# A Nanobody against a Bacterial Antidote Protein: Edits at the Binding Loops

The target is a putative addiction module antidote protein from bacteria, and the sequence shown may be only one domain of it. In addiction modules generally, the antidote counteracts a partner toxin. The binder is a nanobody, a single antibody domain that usually recognises its target through three loops, CDR1, CDR2 and CDR3.

Target sequence: MTTHDDVAEHLRTPEEMAAYLEACLEEADGDAAFVAKALGDIARAKGMSQVARDAGLSRESLYKALSGERVPGFDTILRVTKALGLRLHAQAAAMAQPGSTPDTQDGSPHEHD

Starting nanobody: QVQLQESGGGLVQAGGSLRLSCAASGRDTDFRRMGWFRQAPGKEREFVAAVRWSGSRTYYADSVKGRFTISRDNAKNTVFLQMNSLKPEDTAVYYCAGSNLPFGPRSPSSYSYWGKGTQVTVSS

Predicted complex (target, then binder):
């Protein structure tokens, strides 16, 4: 057997699915279609038919929304995220310390991967 | 099965230019990202450039920024590397690589599909 599915190797557990989405959000740099395609990867790993049912969408609508060819509505993203068994939460991009000047958090010199 | 085939390598004088091409063929050739890596004798394979399917975002190693340009023709499943202002230190085997992962554009481990490589030799 010679077929290799790199995406499937990252999507074996709910924890891996959440980490996958987090990595994609970091890489997206504001590209919503990119994020939608990442959600599509997760949906395929869980089963498109089941995800569509849980999200209240037809399979065709789910496919189109997560194809990466267009930007889906945010209500669709929320439905799909819930159907995938994922919860969204927010974290501040820069963390201020009491009594400190917080200018180093954005100064990360960091990999371009 | 996916196959990547590089072309366009050769011998060129310092300051010259080459254009590398990499054609992807086979089933499931719609990669999320394609890139170029290079390996000189006795050195680790290093990242050169990559281009993303969505948004046309590109990534370059610092050593090649401003001199190399990566592009992709989605209709032909082909990626190109235009290499200008070549230097002797650019001498290496250049590998085309493909990935279905949406992250890790600079890491060789994030790419599962590799061409056989094409030699680029820059004489001083």
């Amino acid at each position: 057997m010679t077929t290799h599915d790199d995406v499937a190797e990252h999507l074996r557990t709910p924890e891996e699915m959440a980490a996958y989405l987090e990595a994609c959000l970091e890489e997206a740099d504001g590209d919503a279609a990119f994020v939608a395609k990442a959600l599509g990867d997760i949906a395929r790993a869980k089963g498109m038919s089941q995800v569509a049912r849980d999200a209240g969408l037809s399979r065709e609508s789910l496919y189109k929304a997560l194809s990466g060819e267009r930007v889906p509505g945010f209500d669709t993203i929320l439905r799909v995220t819930k159907a995938l068994g994922l919860r969204l939460h927010a974290q501040a991009a820069a963390m201020a310390q009491p009594g400190s000047t917080p200018d180093t958090q954005d100064g990360s010199p960091h990999e371009h991967d | 099965q996916v196959q990547l085939q590089e072309s366009g390598g050769g011998l060129v004088q310092a300051g010259g230019s080459l254009r590398l091409s990499c054609a992807a063929s086979g089933r499931d050739t719609d990669f999320r990202r394609m890139g170029w890596f290079r390996q000189a004798p006795g050195k680790e394979r290093e990242f050169v450039a990559a281009v993303r399917w969505s948004g046309s975002r590109t990534y370059y190693a610092d050593s090649v920024k401003g001199r190399f340009t990566i592009s992709r023709d989605n209709a032909k499943n082909t990626v190109f590397l235009q290499m200008n202002s070549l230097k002797p230190e650019d001498t290496a085997v250049y590998y085309c690589a493909g990935s279905n992962l949406p992250f890790g554009p600079r890491s060789p481990s994030s790419y599962s599909y590799w061409g056989k490589g094409t030699q680029v030799t820059v004489s001083s």

Residues are numbered sequentially along each chain, not by an antibody scheme. Every structure here is modelled, and every verdict on binding comes from a computed estimate of the interface, not from an experiment.

The starting design has no reliably predicted placement on the target. Its loops can be located in the sequence, but their partners cannot yet be named. This is the first parent sequence, and each design below is compared with the parent of its moment.

## p.Pro102Arg

The first design makes one edit in CDR3, p.Pro102Arg. Scored the variant; predicted to be detrimental. The edit replaces a compact, rigid, nonpolar residue with a long, positively charged one. Neither version has a dependable pose, so no contact explains the result. The parent sequence is unchanged.

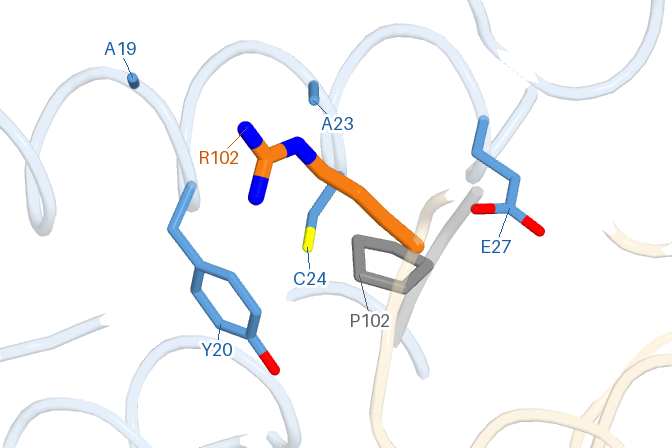
The p.Pro102Arg edit, with the old side chain in gray, the new one in orange and target residues Ala19, Tyr20, Ala23, Cys24 and Glu27 in blue; the old binder is laid onto the new pose. Throughout, dashed lines are the polar contacts of just the one model drawn; the text goes by what most predictions agree on, which may be fewer bonds.

## p.Arg52Lys, p.Gly55Tyr and p.Ser112Thr

This design combines p.Arg52Lys and p.Gly55Tyr in CDR2 with p.Ser112Thr in CDR3. The triple variant is thought to leave this binder less able to bind the target, as modelled. Two of the edits are conservative: Lys52 keeps the positive charge and Thr112 keeps the hydroxyl. Tyr55 is the larger change, adding an aromatic side chain where glycine has none. With no trustworthy pose before or after, the loss cannot be assigned to any of them, and the parent sequence stands.

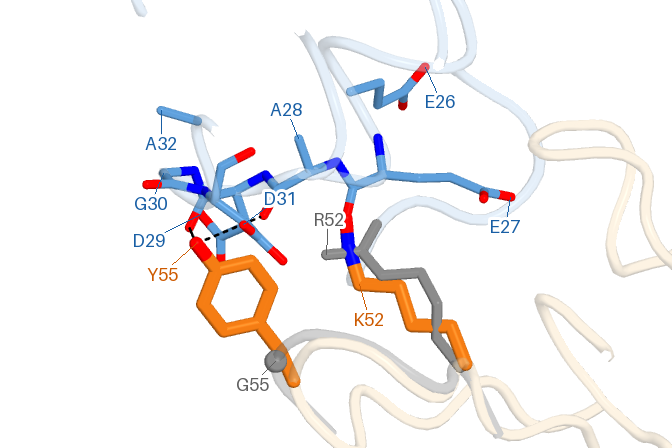
The p.Arg52Lys and p.Gly55Tyr edits, with target residues Glu26, Glu27, Ala28, Asp29, Gly30, Asp31 and Ala32.

## p.Arg32Tyr, p.Gly104Arg and p.Arg106Gly

Here p.Arg32Tyr in CDR1 joins p.Gly104Arg and p.Arg106Gly in CDR3. With these edits, the binder may well bind the target more avidly, by prediction, and the design becomes the new parent sequence. The pose can now be read. Binder Tyr32 packs against target Phe34, Lys37 and Asp41, and its side chain hydrogen-bonds to Asp41 and to the backbone of Lys37 and Ala38. Arg104 and Gly106 hold no lasting contact. Tyrosine plausibly suits this helical surface because it offers both a ring and a polar group, but the three edits came together and the gain cannot be credited to one.

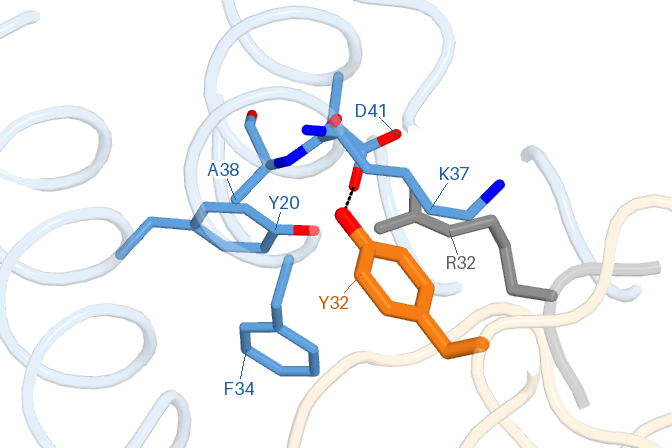
The p.Arg32Tyr edit, with target residues Tyr20, Phe34, Lys37, Ala38 and Asp41.

## p.Tyr32Phe, p.Arg104Gly and p.Pro105Val

This design carries p.Tyr32Phe in CDR1, with p.Arg104Gly and p.Pro105Val in CDR3. Quick pass on the trio: it seems to hurt predicted binding. In the parent, Tyr32 makes the contacts just described, Arg104 has no stable partner, and Pro105 only grazes target Glu27. The variant has no reliable pose. Phenylalanine keeps the ring but lacks the hydroxyl, so lost hydrogen bonding may contribute; the other two edits prevent a firm attribution. The parent sequence is kept.

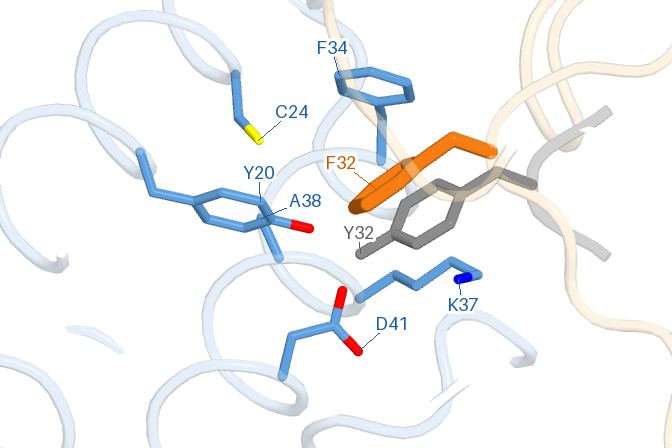
The p.Tyr32Phe edit, with target residues Tyr20, Cys24, Phe34, Lys37, Ala38 and Asp41.

## p.Asp30Trp, p.Arg52Phe and p.Arg104Lys

The edits are p.Asp30Trp in CDR1, p.Arg52Phe in CDR2 and p.Arg104Lys in CDR3. Scored the variant; predicted to be detrimental. In the parent, Asp30 forms a salt bridge with target Lys37 and a hydrogen bond to it through its own backbone, though it also lies near the like-charged Glu69. Arg52 forms salt bridges with Glu27 and Asp31, hydrogen-bonds to the backbone of Glu27 and Ala28, and packs on Ala28 and Phe34. Arg104 has no steady partner. Phe52 cannot replace a positive charge beside acidic residues, a likely but unisolated cost. The edits are not carried forward.

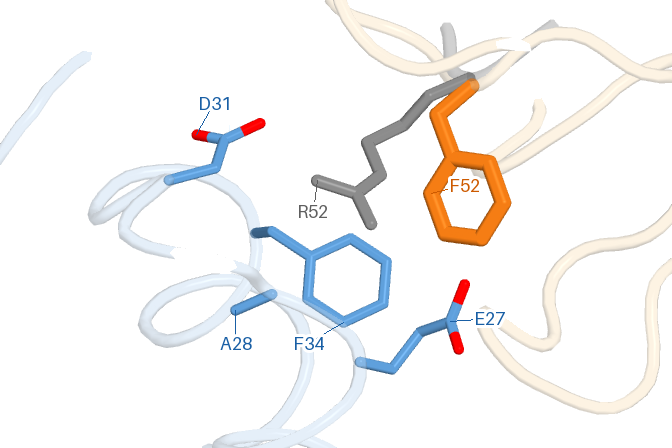
The p.Arg52Phe edit, with target residues Glu27, Ala28, Asp31 and Phe34; the variant is laid onto the earlier design's pose.

## p.Phe31Ile, p.Tyr32Met and p.Arg57Lys

Two CDR1 edits, p.Phe31Ile and p.Tyr32Met, accompany p.Arg57Lys in CDR2. The variant is thought to leave this binder far less able to bind the target, according to the model. Parent Phe31 makes only slight contact with target Lys37, whereas Tyr32 is heavily engaged. Arg57 forms a salt bridge with Glu27 and hydrogen-bonds to its backbone. Met32 has neither ring nor hydroxyl, which may matter, while Lys57 at least preserves the charge. No dependable pose shows how the loss is shared. The parent sequence remains.

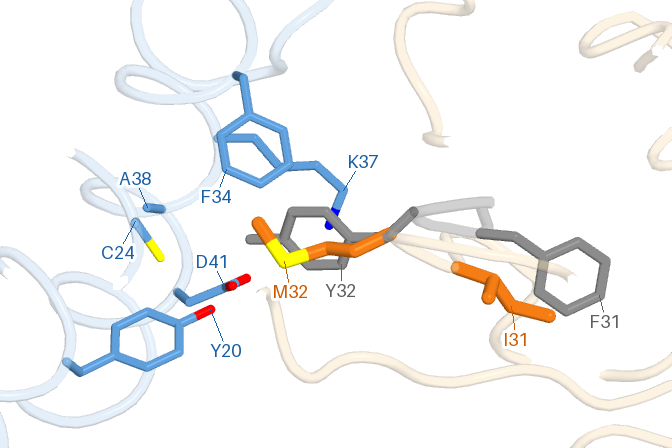
The p.Tyr32Met and p.Phe31Ile edits, with target residues Tyr20, Cys24, Phe34, Lys37, Ala38 and Asp41.

## p.Arg52His, p.Arg57Tyr and p.Leu101Ile

This design alters both CDR2 arginines, p.Arg52His and p.Arg57Tyr, and adds p.Leu101Ile in CDR3. With these edits, the binder may well bind the target much less avidly, by prediction. The arginines hold salt bridges to acidic target residues, Arg52 to Glu27 and Asp31 and Arg57 to Glu27. Leu101 packs on Asp6 and Val7. Weakening the positive charge opposite this acidic patch is a reasonable suspect, although Ile101 changes a contact residue too. The variant's own contacts cannot be read, and the parent sequence is retained.

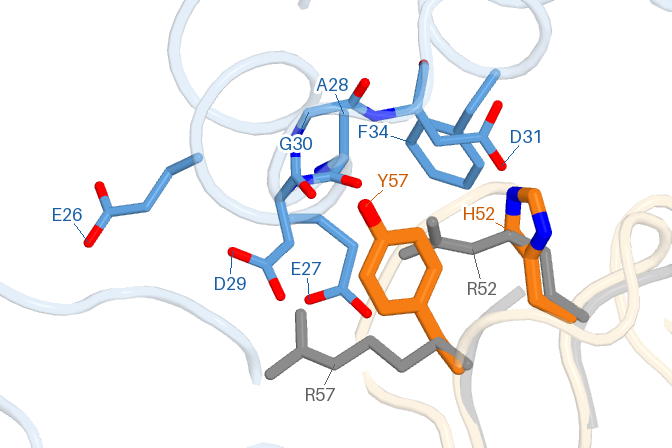
The p.Arg52His and p.Arg57Tyr edits, with target residues Glu26, Glu27, Ala28, Asp29, Gly30, Asp31 and Phe34; the variant is laid onto the earlier design's pose.

## p.Arg57Lys, p.Asn100Arg and p.Phe103Trp

Here p.Arg57Lys in CDR2 is combined with p.Asn100Arg and p.Phe103Trp in CDR3. Quick pass on the set: it seems to hurt predicted binding. Parent Arg57 engages Glu27, Asn100 brushes Val7, and Phe103 packs on target His10, Tyr20 and Ala23. Trp103 stays aromatic but is larger, so a poorer fit among those helical residues is possible. The model gives no clear placement to test that idea, nor to separate the edits. The parent sequence is unchanged.

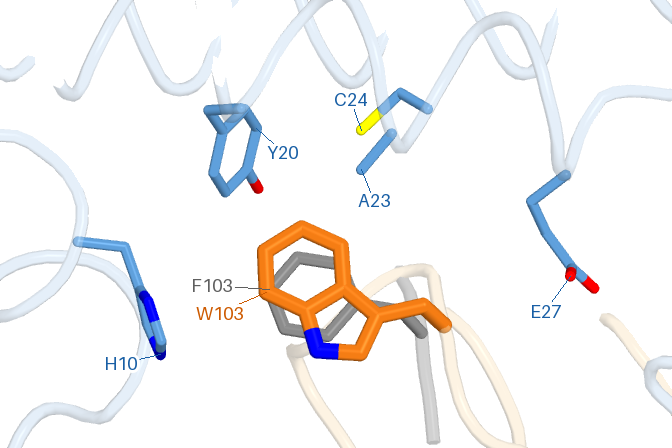
The p.Phe103Trp edit, with target residues His10, Tyr20, Ala23, Cys24 and Glu27.

## p.Trp53Leu, p.Pro102Ile and p.Tyr113Arg

The edits are p.Trp53Leu in CDR2, with p.Pro102Ile and p.Tyr113Arg in CDR3. Scored the variant; predicted to be strongly detrimental. Only one of the replaced residues has a lasting role at the parent interface: Pro102 packs on target Tyr20, Cys24 and Phe34. Ile102 is also nonpolar, so polarity does not explain the drop. Trp53 and Tyr113 have no steady target contact, yet their replacement could still matter indirectly. The contacts leave the cause open, and the parent sequence stays.

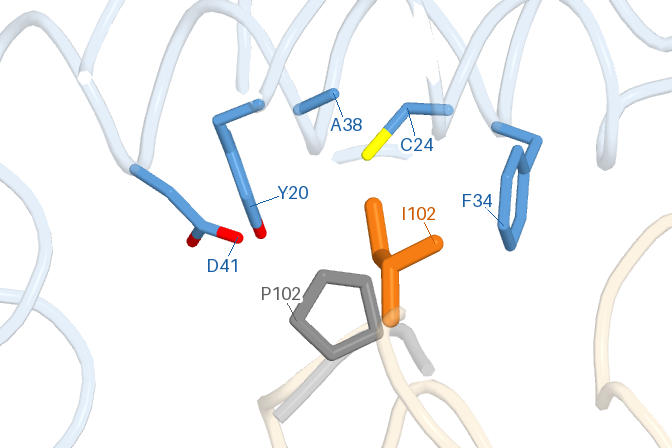
The p.Pro102Ile edit, with target residues Tyr20, Cys24, Phe34, Ala38 and Asp41.

## p.Tyr32Trp

This design makes a single CDR1 edit, p.Tyr32Trp. The variant is thought to leave this binder less able to bind the target, as computed. Because nothing else changes, the result belongs to position 32. Tyr32 packs on Phe34, Lys37 and Asp41 and hydrogen-bonds along the same helix. Tryptophan keeps an aromatic surface but is bulkier and has no hydroxyl, which probably makes it a poor substitute. Its pose is not reliable enough to show more. Tyr32 remains in the parent sequence.

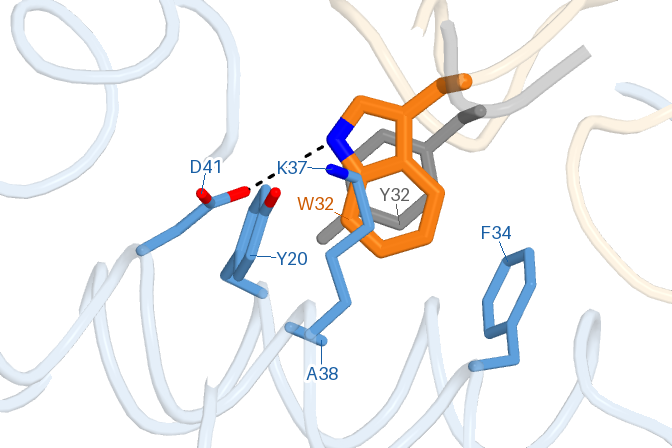
The p.Tyr32Trp edit, with target residues Tyr20, Phe34, Lys37, Ala38 and Asp41.

## p.Trp53Gln, p.Tyr59Lys and p.Pro105Ile

Two CDR2 edits, p.Trp53Gln and p.Tyr59Lys, join p.Pro105Ile in CDR3. With these edits, the binder may well bind the target less avidly, by prediction. Parent Tyr59 packs on target Glu27 and hydrogen-bonds to it; Pro105 touches the same residue lightly, and Trp53 has no stable contact. Lys59 would bring a charge opposite to that of Glu27, so charge alone does not account for the result. With no readable pose, the reason stays unresolved. The parent sequence is kept.

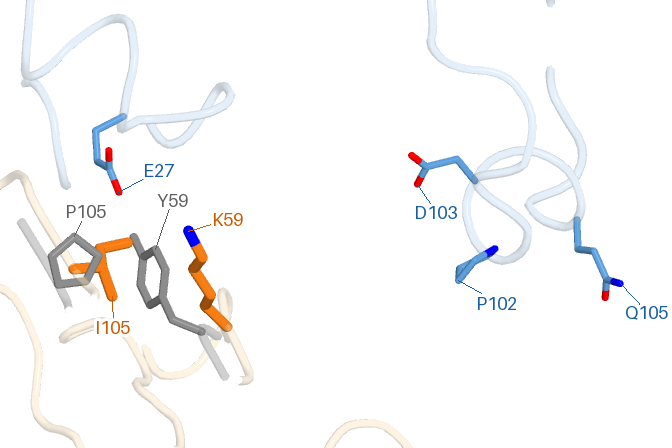
The p.Tyr59Lys and p.Pro105Ile edits, with target residues Glu27, Pro102, Asp103 and Gln105.

## p.Arg33Phe

The sole edit is p.Arg33Phe in CDR1. Quick pass on it: it seems to help predicted binding by a wide margin, and the design becomes the new parent sequence. Arg33 has no steady target contact, whereas Phe33 packs on target Glu27 and Phe34. A nonpolar ring beside Phe34 is a plausible source of the gain. The pose also shifts: Arg57 now forms a salt bridge with Asp29, Pro102 adds packing on Ala38, and Pro105 packs on Glu27. The benefit may therefore be spread across the interface.

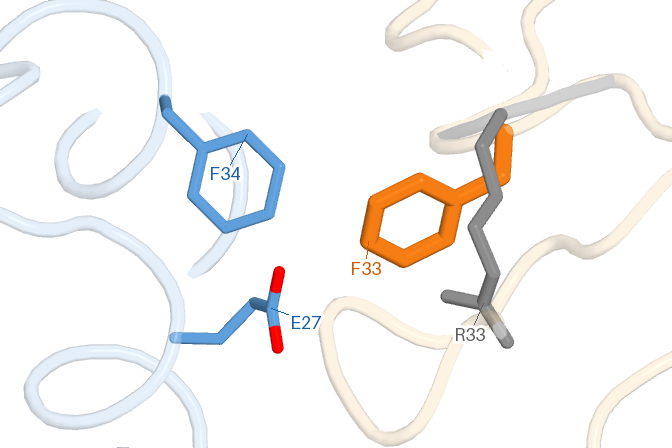
The p.Arg33Phe edit, with target residues Glu27 and Phe34.

## p.Leu101Pro, p.Pro105Ser and p.Tyr113Phe

All three edits lie in CDR3: p.Leu101Pro, p.Pro105Ser and p.Tyr113Phe. Scored the variant; predicted to be strongly detrimental. Parent Leu101 packs on Val7 and His10, but Pro101 only skims Val7. Ser105 loses the packing on Glu27, while Phe113 gains packing on Thr3. As the pose shifts, Tyr59 no longer packs on Glu27, Pro102 leaves Ala38, and Ser112 loses its hydrogen bond to Asp6. Reduced nonpolar contact probably contributes, with no single edit isolated. The parent sequence stands.

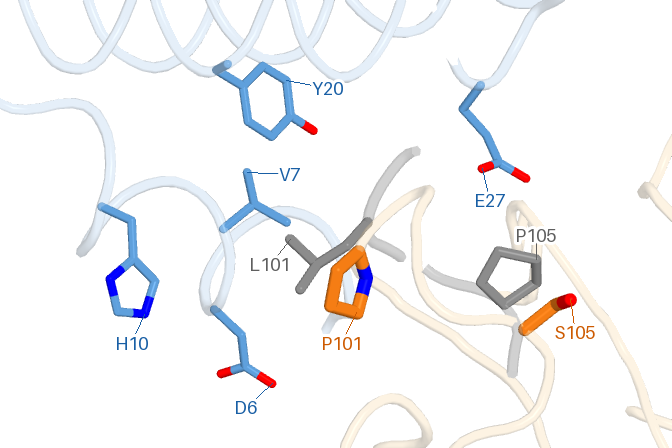
The p.Leu101Pro and p.Pro105Ser edits, with target residues Asp6, Val7, His10, Tyr20 and Glu27.

## p.Asp30Tyr

This design has one CDR1 edit, p.Asp30Tyr. The variant is thought to leave this binder less able to bind the target, as modelled. Asp30 forms a salt bridge with target Lys37; Tyr30 makes only marginal contact with Lys37 and Glu69, and the pose shifts. The new side chain is much larger yet finds little to pack against, so its bulk may be unwelcome here. Asp30 is retained in the parent sequence.

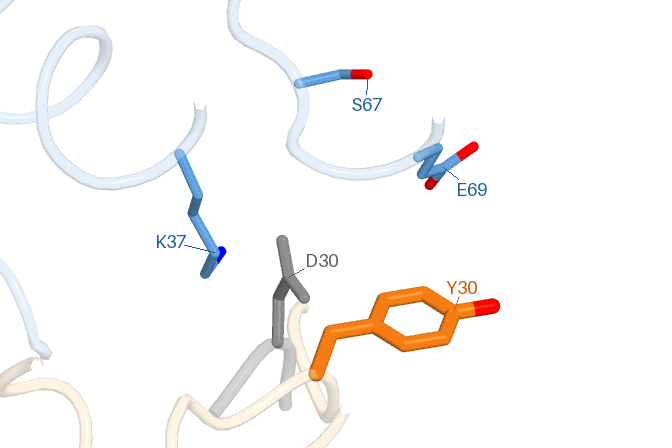
The p.Asp30Tyr edit, with target residues Lys37, Ser67 and Glu69.

## p.Ser109Met

A single edit, p.Ser109Met, changes CDR3. With it, the binder may well bind the target just as before, by prediction. Neither Ser109 nor Met109 keeps a steady contact with the target, which fits the flat outcome: a longer, nonpolar side chain gains nothing where it has no lasting partner. The parent sequence does not change.

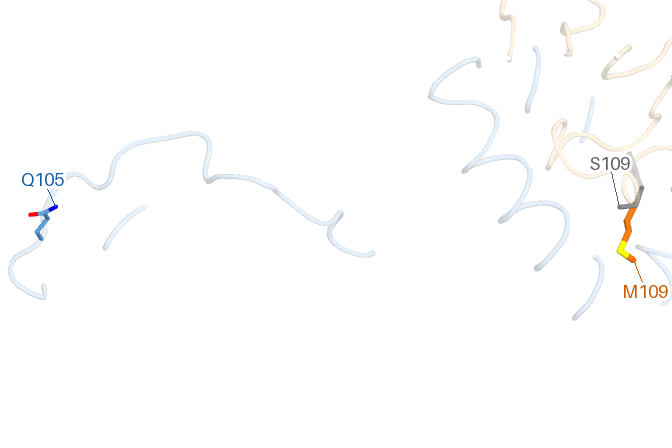
The p.Ser109Met edit, with target residue Gln105.

## p.Asp30Gln

The only edit is p.Asp30Gln in CDR1. Quick pass on it: it seems neutral for predicted binding. Asp30's salt bridge with target Lys37 disappears, since glutamine is uncharged, and Gln30 merely grazes that lysine in a shifted pose. The salt bridge thus appears to add little overall. This also suggests that its loss alone does not explain the weaker prediction for Tyr30. The parent sequence keeps Asp30.

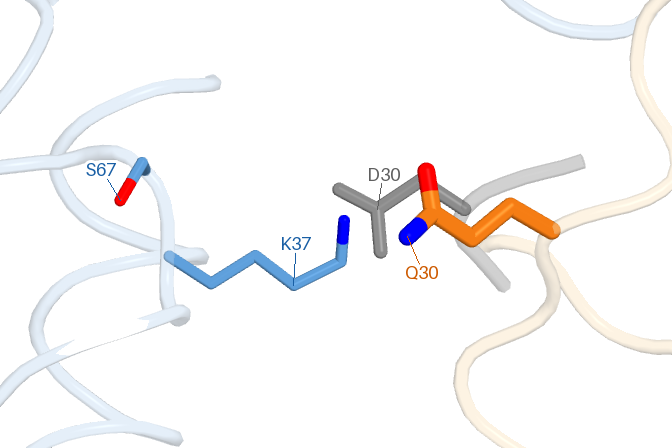
The p.Asp30Gln edit, with target residues Lys37 and Ser67.

## p.Tyr32Thr

This design makes one CDR1 edit, p.Tyr32Thr. Scored the variant; predicted to be detrimental. Tyr32 packs on Phe34, Lys37, Ala38 and Asp41 and hydrogen-bonds to Asp41 and to the backbone of Lys37 and Ala38. Thr32 retains only packing on Phe34. It has a hydroxyl but no ring, and is probably too small to cover the same surface. In the shifted pose, Asn100 gains packing and a hydrogen bond at His4, but Phe33 loses Phe34 and Arg52 loses its packing on Ala28. The parent sequence is unchanged.

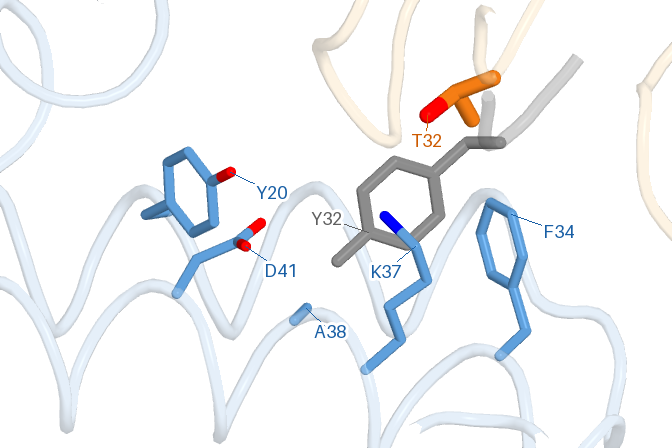
The p.Tyr32Thr edit, with target residues Tyr20, Phe34, Lys37, Ala38 and Asp41.

## The best design and its interface

The best design overall is the parent sequence established by p.Arg33Phe. It differs from the starting nanobody by p.Arg32Tyr, p.Arg33Phe, p.Gly104Arg and p.Arg106Gly, and is predicted to bind far better. Its modelled interface earns moderate confidence.

Best design: QVQLQESGGGLVQAGGSLRLSCAASGRDTDFYFMGWFRQAPGKEREFVAAVRWSGSRTYYADSVKGRFTISRDNAKNTVFLQMNSLKPEDTAVYYCAGSNLPFRPGSPSSYSYWGKGTQVTVSS

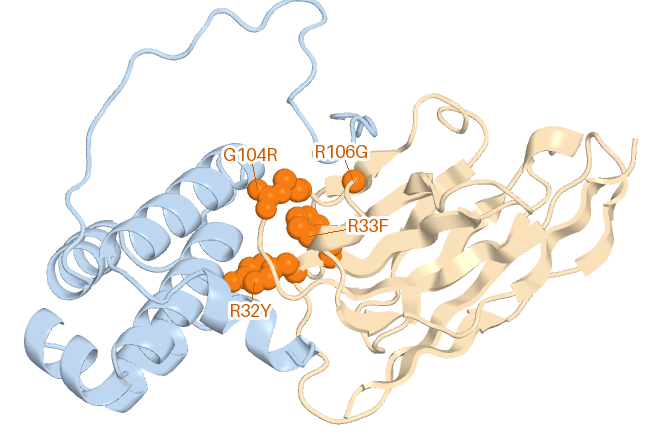
The whole final complex, with the target in pale blue, the binder in pale orange and the side chains that differ from the start shown as orange spheres.

## What this target wants from a binder

The predictions favor a CDR1 that places two aromatic residues on the target's helices. Position 32 has the clearest preference: tyrosine, with both ring and hydroxyl. Tryptophan and threonine each fare worse alone; phenylalanine and methionine also fare worse, but alongside other edits. Position 33 favors phenylalanine over arginine, packing on Glu27 and Phe34. Position 30 tolerates glutamine as well as aspartate, while tyrosine is disfavored.

In CDR2, Arg52 and Arg57 face the acidic stretch of Glu27, Asp29 and Asp31. Keeping both is the safer course, though their replacements were only tried in groups. Even lysine at 57 appears only in weaker designs, so positive charge alone may not suffice. Tyr59 also contacts Glu27, and its one replacement, lysine, came in a weaker group.

In CDR3, Leu101, Pro102 and Phe103 supply mostly nonpolar contact to a surface including Val7, His10, Tyr20, Ala23, Cys24, Phe34 and Ala38, and Pro105 packs on Glu27. Groups that alter these residues fare worse, so compact nonpolar residues at 101, 102 and 105 and phenylalanine at 103 are best left alone, without certainty about each one's share. Ser112, bonded to Asp6, and framework Lys65, paired with Glu111, also belong to the modelled interface, but their worth is not isolated. Position 109 offers little to gain. The predictions advise against giving up tyrosine at 32, placing a bulky ring at 30, or disturbing several contact residues at once.